The target is the speckle-type POZ protein B-like of the spider Uloborus diversus. The site is mostly helical, with a few loop residues, and mixes charged and hydrophobic side chains.

Target sequence: MFVSNLKENQENVVDLIDMDSTVAKAMLLYIYTREVDALSPEKTLELYVAADRYMLTELKEECRQYLSENMSSENVGEVFEIAELHSDDVLLKAAKNFFARNVKSILESEAWKEYSAQKPSPSVELLSYAIASNDLFCLK

Starting antibody Fv: VH: EVQLVESGGGLVQPGGSLRLSCAASGFNIYFYGMHWVRQATGKGLEWVSGIDYYGEKDYPDSVKGRFTISRENAKNSLYLQMNSLRAGDTAVYYCARSPLLPSERSRGMDVWGQGTTVTVSS VL: DIQMTQSPSTLSASVGDRVTITCRASQSIFKALAWYQQKPGKAPKLLIYKASNLESGVPSRFSGSGSGTEFTLTISSLQPDDFATYYCKQSLIGNTFGQGTKVEIK

Computed backbone of the complex, before any changes:
């Protein structure tokens, strides 16, 4: 049960009043109801970061699932970078696979062009993965 | 109330050093990008340093190697160490915050302090 | 380095006028542009982010448009509170402000 976690999470709620109110409200809702509000992919990624920091493992897993299912050219670079920074092998693999399967459309997108101009090192890493993966498919 | 208050400005000779402080209240700086922006009298704004949620630091070429941004999460405070100061560094220095994630830098700087004045003069 | 150039440098206008300020980037910055308002002796205030999104609490008479290298801030009907200096800022690579546009009473 969350009784011990609720006390500890209420201390985290006091800390959370210093963060984005949408994310703080979503975290509170989860702590007290086990329900996750519908959030945008950007806010869900922020919630993922917060859940990881406050060791809310089940909330983090909910966020990971949502991000895996709602990846797009708009967010794949950032999801990859965050997964790498948090050593999240599951989300990292999901981002790599999404990128590799959609490389042509992602490379043509304005979102990717903007991301890659801002973040060249993660971009090269994703591109290298996609090239290696697609070369293997091209080999009989 | 969300607030940023700069301090540590003053008069310093060329080649000298100065450390600016920015105290945050009403929010935890750990969850935001933090920046220093300066403005010389009668001139425009110039970004001089940033530090993101993950502690990555960034500087324009004009101050790189001379200025160092840092933060102390326990004191909810941001710092700018300025070394090898020149007359061209004379300005009001503002502390500002930006969104949590690095990819949201284009959302801009939504909270600013009132500034602290640095004068570099012989 | 990405350079940001604003025009005009100074603009005289009357209350009720439609005011347009432009900002040009030396290379494409996509939509990584914000607009700020600054009054004398005060810190800047964020108005518009990502070229066209209105910051919370900013009056709807402010709007932004553009992408790539050309951007516009528009005040549909100038109010007394709007006499100030306006800055654009790119955030694609580091941060670079334009030189500012002062909006003065005619």
């Amino acid at each position: 049960m969350f009784v011990s976690n609720l006390k500890e999470n209420q201390e985290n709620v006091v800390d959370l009043i210093d963060m984005d109110s949408t994310v703080a409200k979503a975290m509170l809702l989860y702590i007290y109801t086990r329900e996750v509000d519908a959030l945008s992919p950007e806010k869900t990624l922020e919630l993922y970061v917060a859940a990881d920091r406050y060791m809310l493992t089940e909330l983090k897993e909910e966020c990971r699932q949502y991000l895996s299912e709602n990846m797009s050219s708009e967010n794949v670079g950032e999801v990859f970078e965050i997964a790498e920074l948090h050593s999240d092998d599951v989300l990292l693999k999901a981002a790599k696979n999404f990128f590799a399967r959609n490389v042509k459309s992602i490379l043509e997108s304005e979102a990717w062009k903007e991301y890659s101009a801002q973040k060249p090192s993660p971009s090269v890493e994703l591109l290298s993965y996609a090239i290696a993966s697609n070369d293997l498919f091209c080999l009989k | 109330e969300v607030q940023l208050v700069e301090s540590g400005g003053g008069l310093v000779q060329p080649g000298g050093s100065l450390r600016l402080s920015c105290a945050a209240s009403g929010f935890n700086i750990y969850f935001y990008g933090m920046h220093w922006v300066r403005q010389a009298t009668g001139k425009g704004l110039e970004w001089v340093s940033g530090i993101d949620y993950y502690g990555e630091k960034d500087y324009p070429d004009s101050v790189k190697g001379r200025f160092t941004i840092s933060r102390e999460n326990a004191k909810n405070s941001l710092y700018l160490q300025m070394n090898s100061l020149r007359a061209g560094d004379t300005a009001v220095y503002y502390c500002a915050r930006s969104p949590l994630l690095p990819s949201e830098r284009s959302r801009g700087m939504d909270v600013w302090g009132q500034g602290t004045t640095v004068t570099v003069s012989s | 380095d990405i350079q940001m150039t604003q025009s005009p440098s100074t603009l005289s206008a009357s209350v009720g006028d439609r005011v347009t300020i432009t900002c040009r980037a030396s290379q494409s910055i996509f939509k990584a542009l914000a607009w700020y308002q600054q009054k004398p002796g005060k810190a800047p205030k964020l108005l518009i982010y990502k070229a066209s999104n209105l910051e919370s609490g900013v009056p709807s008479r402010f709007s932004g448009s553009g992408s790539g290298t050309e951007f516009t801030l528009t005040i549909s009907s100038l109010q007394p509170d709007d006499f100030a200096t306006y800055y654009c800022k790119q955030s694609l690579i580091g941060n670079t402000f334009g030189q500012g546009t002062k909006v003065e009473i005619k």

Nothing here is measured: all structures and outcomes are computed predictions. Binder residues carry HC (heavy chain) or LC (light chain), and unlabelled residues belong to the target. Numbering is sequential along each chain.

## Candidate 1: three heavy-chain loops

We begin with HC Tyr30→Ile, HC Tyr54→Phe and HC Leu101→Phe. HC Tyr30 lies against Arg53 and hydrogen-bonds to it, HC Tyr54 touches Ile82 and Leu85 and hydrogen-bonds to His86, and HC Leu101 meets Leu45 and Glu46.

Under these changes, predicted affinity hardly moves, so we keep the starting design. The pose shifts and both hydrogen bonds go, while HC Phe101 reaches Glu42, Leu45, Glu78 and Ile82. New packing may offset the lost bonds.

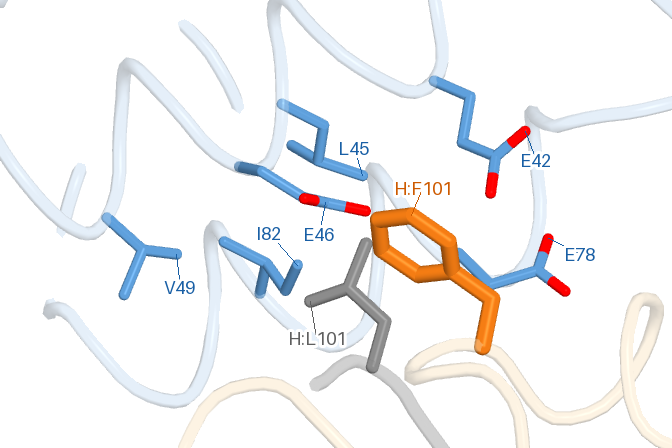
HC Leu101→Phe near Glu42, Leu45, Glu78 and Ile82, with the old side chain gray, the new one orange and target residues blue. These views use one predicted model apiece and draw its polar contacts as dashes; the text counts only contacts that most of the models share.

## Candidate 2: an amide in CDR-L3

LC Leu92→Asn replaces a side chain resting on Glu114 and Ala117.

If this goes ahead, the starting design is expected to remain by far the better binder. The variant cannot be placed reliably, so its contacts are unknown. Asparagine may be too polar to replace leucine's packing.

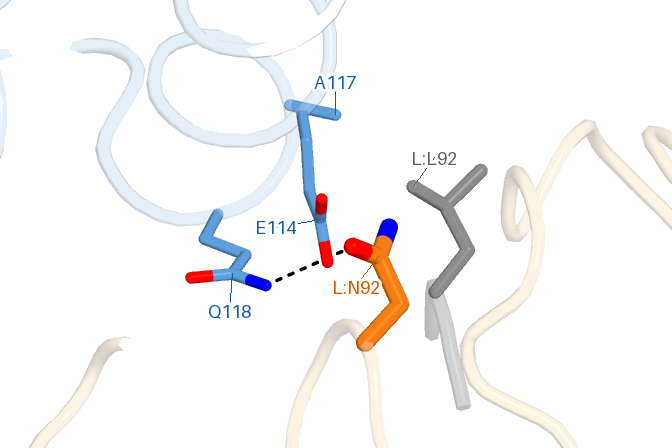
LC Leu92→Asn beside Glu114, Ala117 and Gln118.

## Candidate 3: two glutamates and a leucine

Next come HC Glu56→Asp, HC Leu100→Tyr and HC Glu104→Asn. HC Glu56 grazes Lys119, HC Leu100 has no consistent partner, and HC Glu104 sits near the similarly charged Glu46.

As long as these are included, the binder is predicted to outbind the starting design, and we carry them forward. HC Asp56, though near Glu81, forms a salt bridge with Lys119, as does HC Asp52. HC Tyr100 leans on Glu46, and HC Asn104 hydrogen-bonds to Glu42. Better charge matching and added packing probably help, but no single change can take the credit.

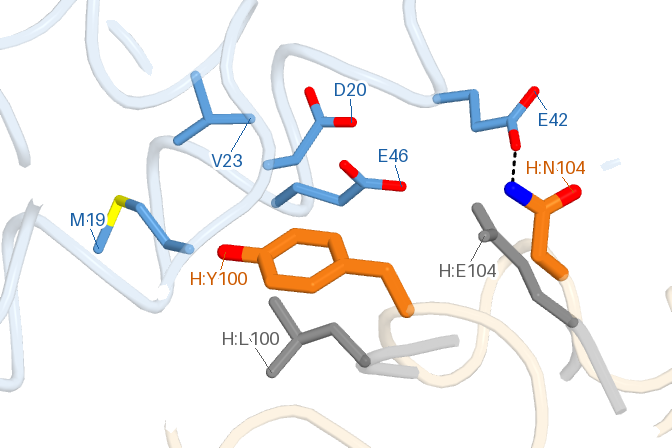
HC Leu100→Tyr and HC Glu104→Asn with Met19, Glu42 and Glu46.

## Candidate 4: arginine in CDR-H2

HC Tyr53→Arg replaces a residue that touches Val49 and Leu85 and hydrogen-bonds to His86.

My read of the prediction is a probable loss in affinity against candidate 3, so tyrosine stays. Arginine only brushes Val49 and His86. A flexible, charged side chain seems poorly suited to this largely hydrophobic patch.

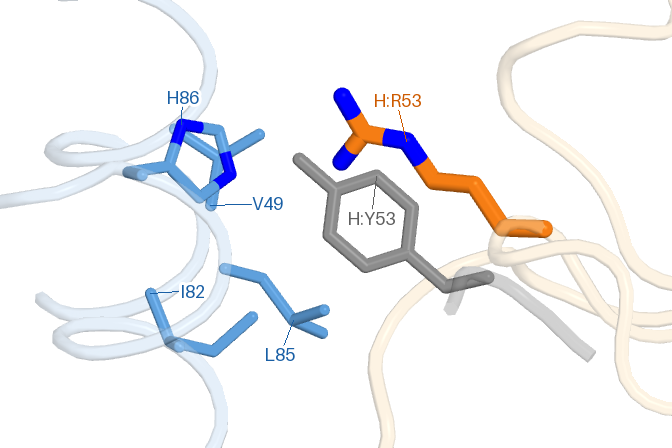
HC Tyr53→Arg among Val49, Ile82, Leu85 and His86.

## Candidate 5: two hydroxyls and a sulfur

Consider HC Phe27→Tyr, HC Leu101→Met and LC Phe30→Tyr. HC Phe27 has a backbone hydrogen bond with Asp18, HC Leu101 now contacts Glu46 and Val49, and LC Phe30 covers Lys113 and Glu114.

Under these changes, computed affinity moves upward, making this the best design so far. HC Tyr27 adds packing against Asp18 and LC Tyr30 extends to Glu110, while HC Met101 only skims Glu46 and Glu78. The tyrosines' wider reach may contribute, though neither is tested alone.

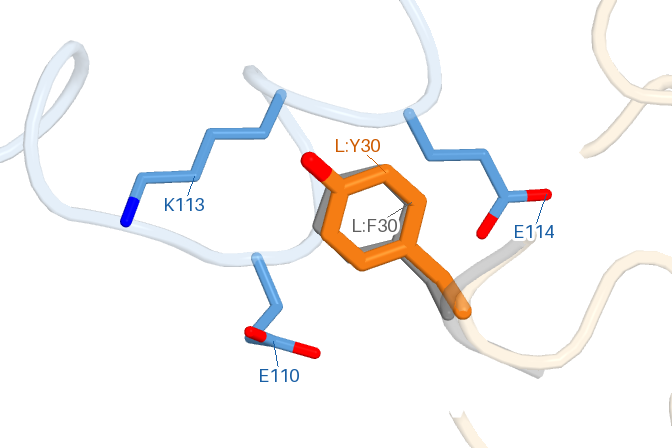
LC Phe30→Tyr with Glu110, Lys113 and Glu114.

## Candidate 6: histidines and an arginine

The changes are HC Tyr54→His, HC Arg105→His and LC Lys31→Arg. HC Tyr54 lies across Glu81, Ile82 and Leu85. HC Arg105 forms salt bridges with Glu78 and Glu81 and touches Gln118 and Lys119, while LC Lys31 grazes Glu114.

If these go ahead, candidate 5 is predicted to be much the better binder, so we retain it. HC His54 hydrogen-bonds to Glu81 but leaves Ile82, HC His105 rests on Glu78 and Tyr115, and LC Arg31 remains peripheral. Histidine is mostly neutral, so the lost salt bridges are one plausible cost.

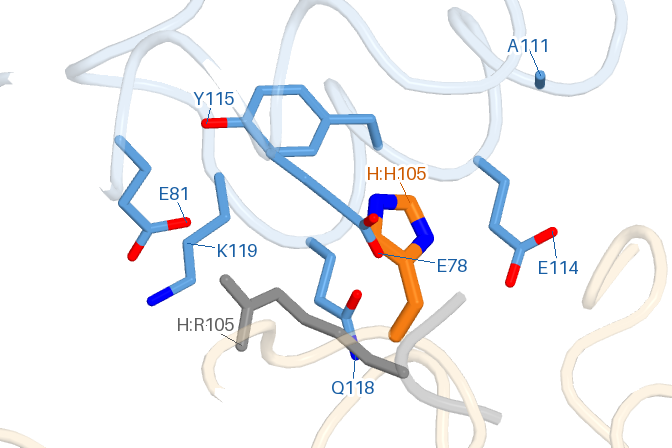
HC Arg105→His near Glu78, Glu81, Tyr115 and Lys119.

## Candidate 7: an acid in CDR-L3

LC Leu92→Glu revisits the contact with Glu114 and Ala117.

As long as it is included, the binder is expected to fall far short of candidate 5, so leucine stays. No trustworthy pose emerges. Repulsion from Glu114 is conceivable, but neutral asparagine also fares badly, suggesting lost hydrophobic packing.

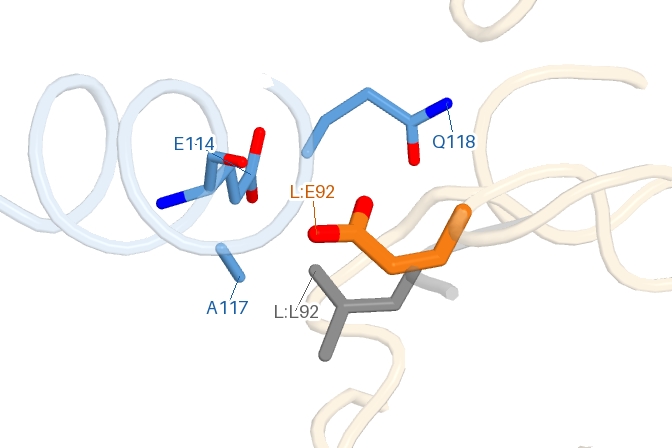
LC Leu92→Glu beside Glu114, Ala117 and Gln118.

## Candidate 8: the CDR-H3 proline

HC Pro102→Asp replaces a ring touching Leu45, Glu46 and Ile82.

I read the prediction as probably no real difference, and candidate 5 stands. Aspartate finds no lasting contact, but HC Met101 settles onto Val49 and Ile82, and HC Tyr100 onto Met19. These neighbours may compensate.

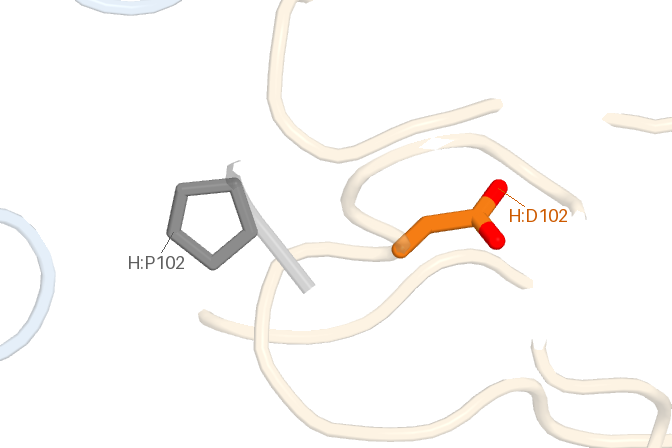
HC Pro102→Asp, with the old binder laid onto the new pose and no target residue near enough to draw.

## Candidate 9: rings to branched chains

Now take HC Phe31→Leu, HC Tyr53→Ile and HC Pro102→Leu. HC Phe31 nestles among Met19, Val49, Ala50, Arg53 and Tyr54. HC Tyr53 engages Val49, Leu85 and His86, and HC Pro102 meets Leu45, Glu46 and Ile82.

Under these changes, modelled affinity drops sharply, and we keep candidate 5. HC Leu31 retains only Met19, HC Ile53 scarcely reaches the target, and HC Leu102 touches Glu81. Hydrophobicity alone apparently cannot replace the aromatic rings' breadth, although the effects are not separated.

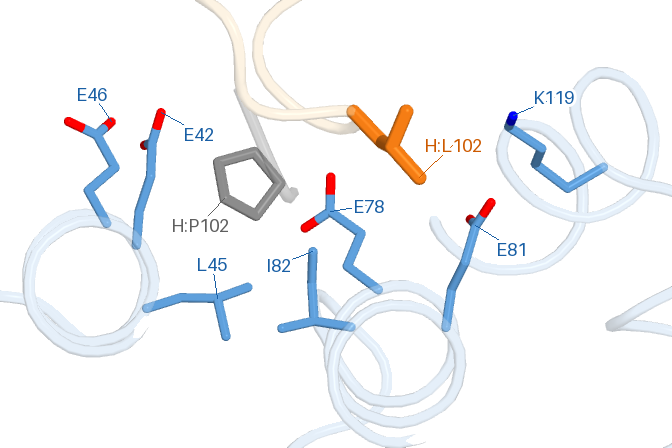
HC Pro102→Leu with Leu45, Glu46, Glu81 and Ile82.

## Candidate 10: three tyrosines

HC Tyr27→His, HC Tyr54→Arg and HC Tyr100→Asp come together. The first tyrosine contacts Asp18, the second Glu81, Ile82 and Leu85, and the third Glu46.

If these go ahead, candidate 5 remains far stronger in predicted binding. HC His27 barely reaches Asp18, and HC Asp100 has no stable partner. HC Arg54 pairs with Glu81 but approaches the positive Lys119. Lost packing and polar contacts plausibly outweigh the new salt bridge.

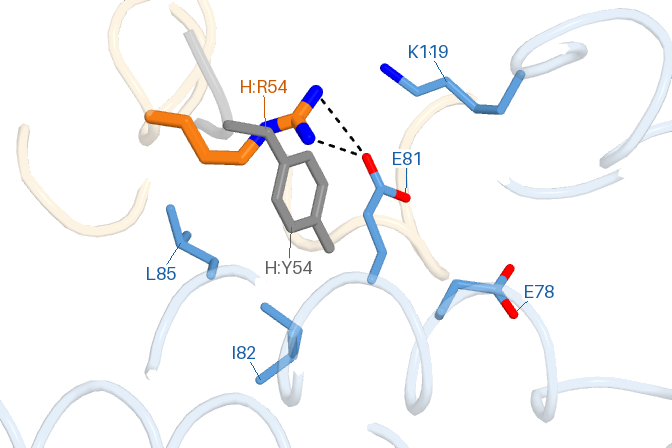
HC Tyr54→Arg near Glu81, Ile82, Leu85 and Lys119.

## Candidate 11: hydrogen-bonding positions

HC Tyr27→Asp, HC Tyr53→Phe and LC Ser91→Thr alter residues hydrogen-bonded to Asp18, His86 and Gln118, respectively.

With these included, the binder is predicted to underperform candidate 5 by a wide margin, so none is kept. LC Thr91 preserves its backbone bond, but HC Asp27 turns to Arg53 and HC Phe53 loses His86. The pose shifts, and HC Phe31 leaves Met19, Val49 and Arg53. That disruption may explain the loss, but its trigger is unclear.

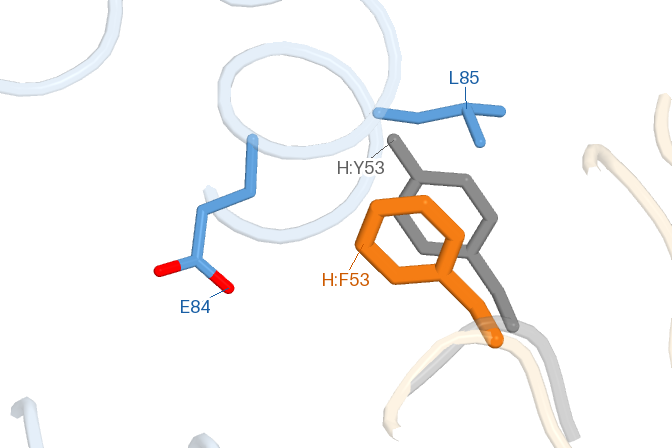
HC Tyr53→Phe near Glu84 and Leu85, with the old binder laid onto the new pose.

## Candidate 12: a base in CDR-L3

LC Leu92→Lys puts a positive charge where leucine meets Glu114 and Ala117.

My read is a large predicted loss against candidate 5, so leucine stays. Again the pose is uncertain. Amide, acid and base all fare poorly, which suggests this position needs a nonpolar surface despite the nearby glutamate.

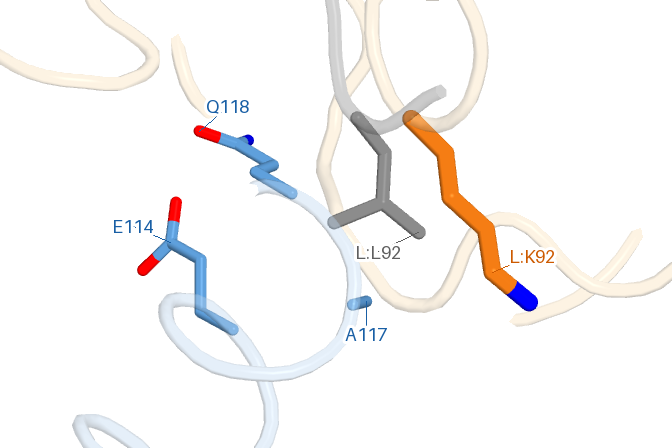
LC Leu92→Lys beside Glu114, Ala117 and Gln118.

## Candidate 13: leucine in CDR-L1

LC Ala32→Leu enlarges a residue that only brushes Glu114 and Gln118.

Under this change, predicted affinity rises above that of candidate 5, and we carry it forward. Leucine presses against Glu114, probably filling space that alanine leaves open. The gain comes although HC Arg105 loses its salt bridge with Glu81 and HC Ser106 its hydrogen bonds to Glu114 and Gln118.

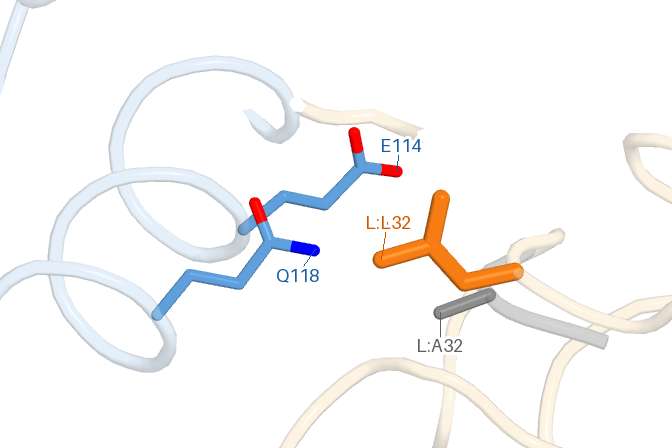
LC Ala32→Leu with Glu114 and Gln118.

## Candidate 14: across the heavy chain

Here we combine HC Asn28→Asp, HC Tyr54→Phe and HC Pro102→Leu. HC Asn28 grazes the target's Arg53 and Tyr54, HC Tyr54 covers Glu81, Ile82 and Leu85, and HC Pro102 touches Leu45 and Glu46.

If these go ahead, the best design so far is expected to be roughly matched, so it stays. HC Asp28 forms a salt bridge with Arg53, HC Phe54 keeps the ring's contacts, and HC Leu102 holds only Glu46. Small gains and losses may cancel.

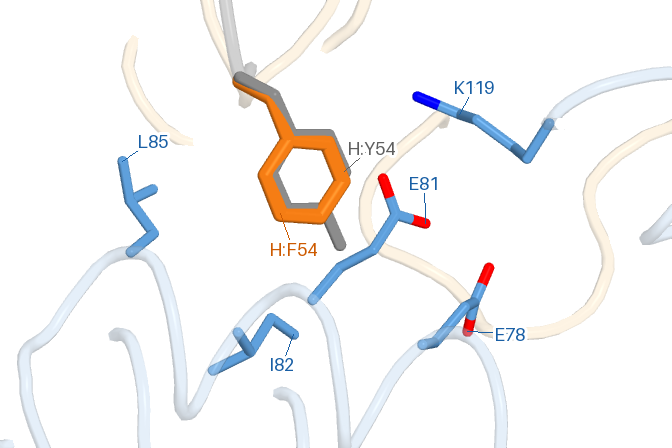
HC Tyr54→Phe with Glu81, Ile82 and Leu85.

## What the target wants

Candidate 13 is the best overall. It is predicted to bind far better than the start, with moderate confidence in its modelled interface. It carries HC Phe27→Tyr, HC Glu56→Asp, HC Leu100→Tyr, HC Leu101→Met, HC Glu104→Asn, LC Phe30→Tyr and LC Ala32→Leu.

Final sequences: VH: EVQLVESGGGLVQPGGSLRLSCAASGYNIYFYGMHWVRQATGKGLEWVSGIDYYGDKDYPDSVKGRFTISRENAKNSLYLQMNSLRAGDTAVYYCARSPYMPSNRSRGMDVWGQGTTVTVSS VL: DIQMTQSPSTLSASVGDRVTITCRASQSIYKLLAWYQQKPGKAPKLLIYKASNLESGVPSRFSGSGSGTEFTLTISSLQPDDFATYYCKQSLIGNTFGQGTKVEIK

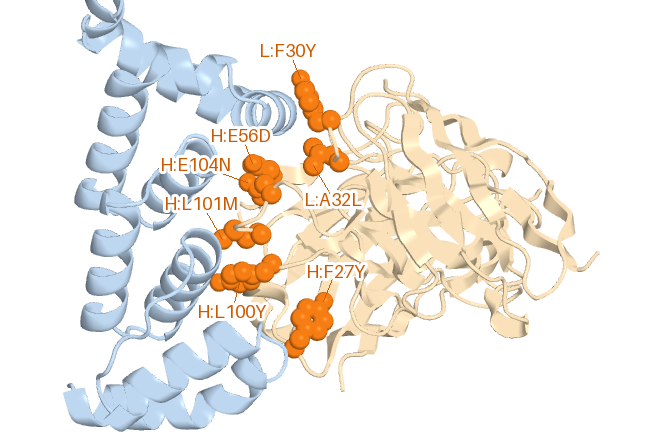
The final complex, with the target pale blue, the binder pale orange and side chains that differ from the start as orange spheres.

Single changes give the clearest lessons. The predictions favor HC Tyr53 against Val49, Leu85 and His86, and the nonpolar LC Leu32 and LC Leu92 around Glu114. Even a charged target residue offers a carbon chain to pack against.

Grouped changes suggest, less firmly, aromatic rings at HC positions 27, 31, 54 and 100 and LC position 30, with HC Phe31 spanning the patch around Met19 and Val49. They also favor HC Asp56 near Lys119, a neutral residue at HC position 104, and keeping HC Arg105. HC positions 101 and 102 appear more tolerant, and the hydroxyl of HC Tyr54 seems dispensable.

The predictions argue against polar or charged residues at LC position 92, arginine at HC position 53, and trading broad aromatic contacts for an extra salt bridge.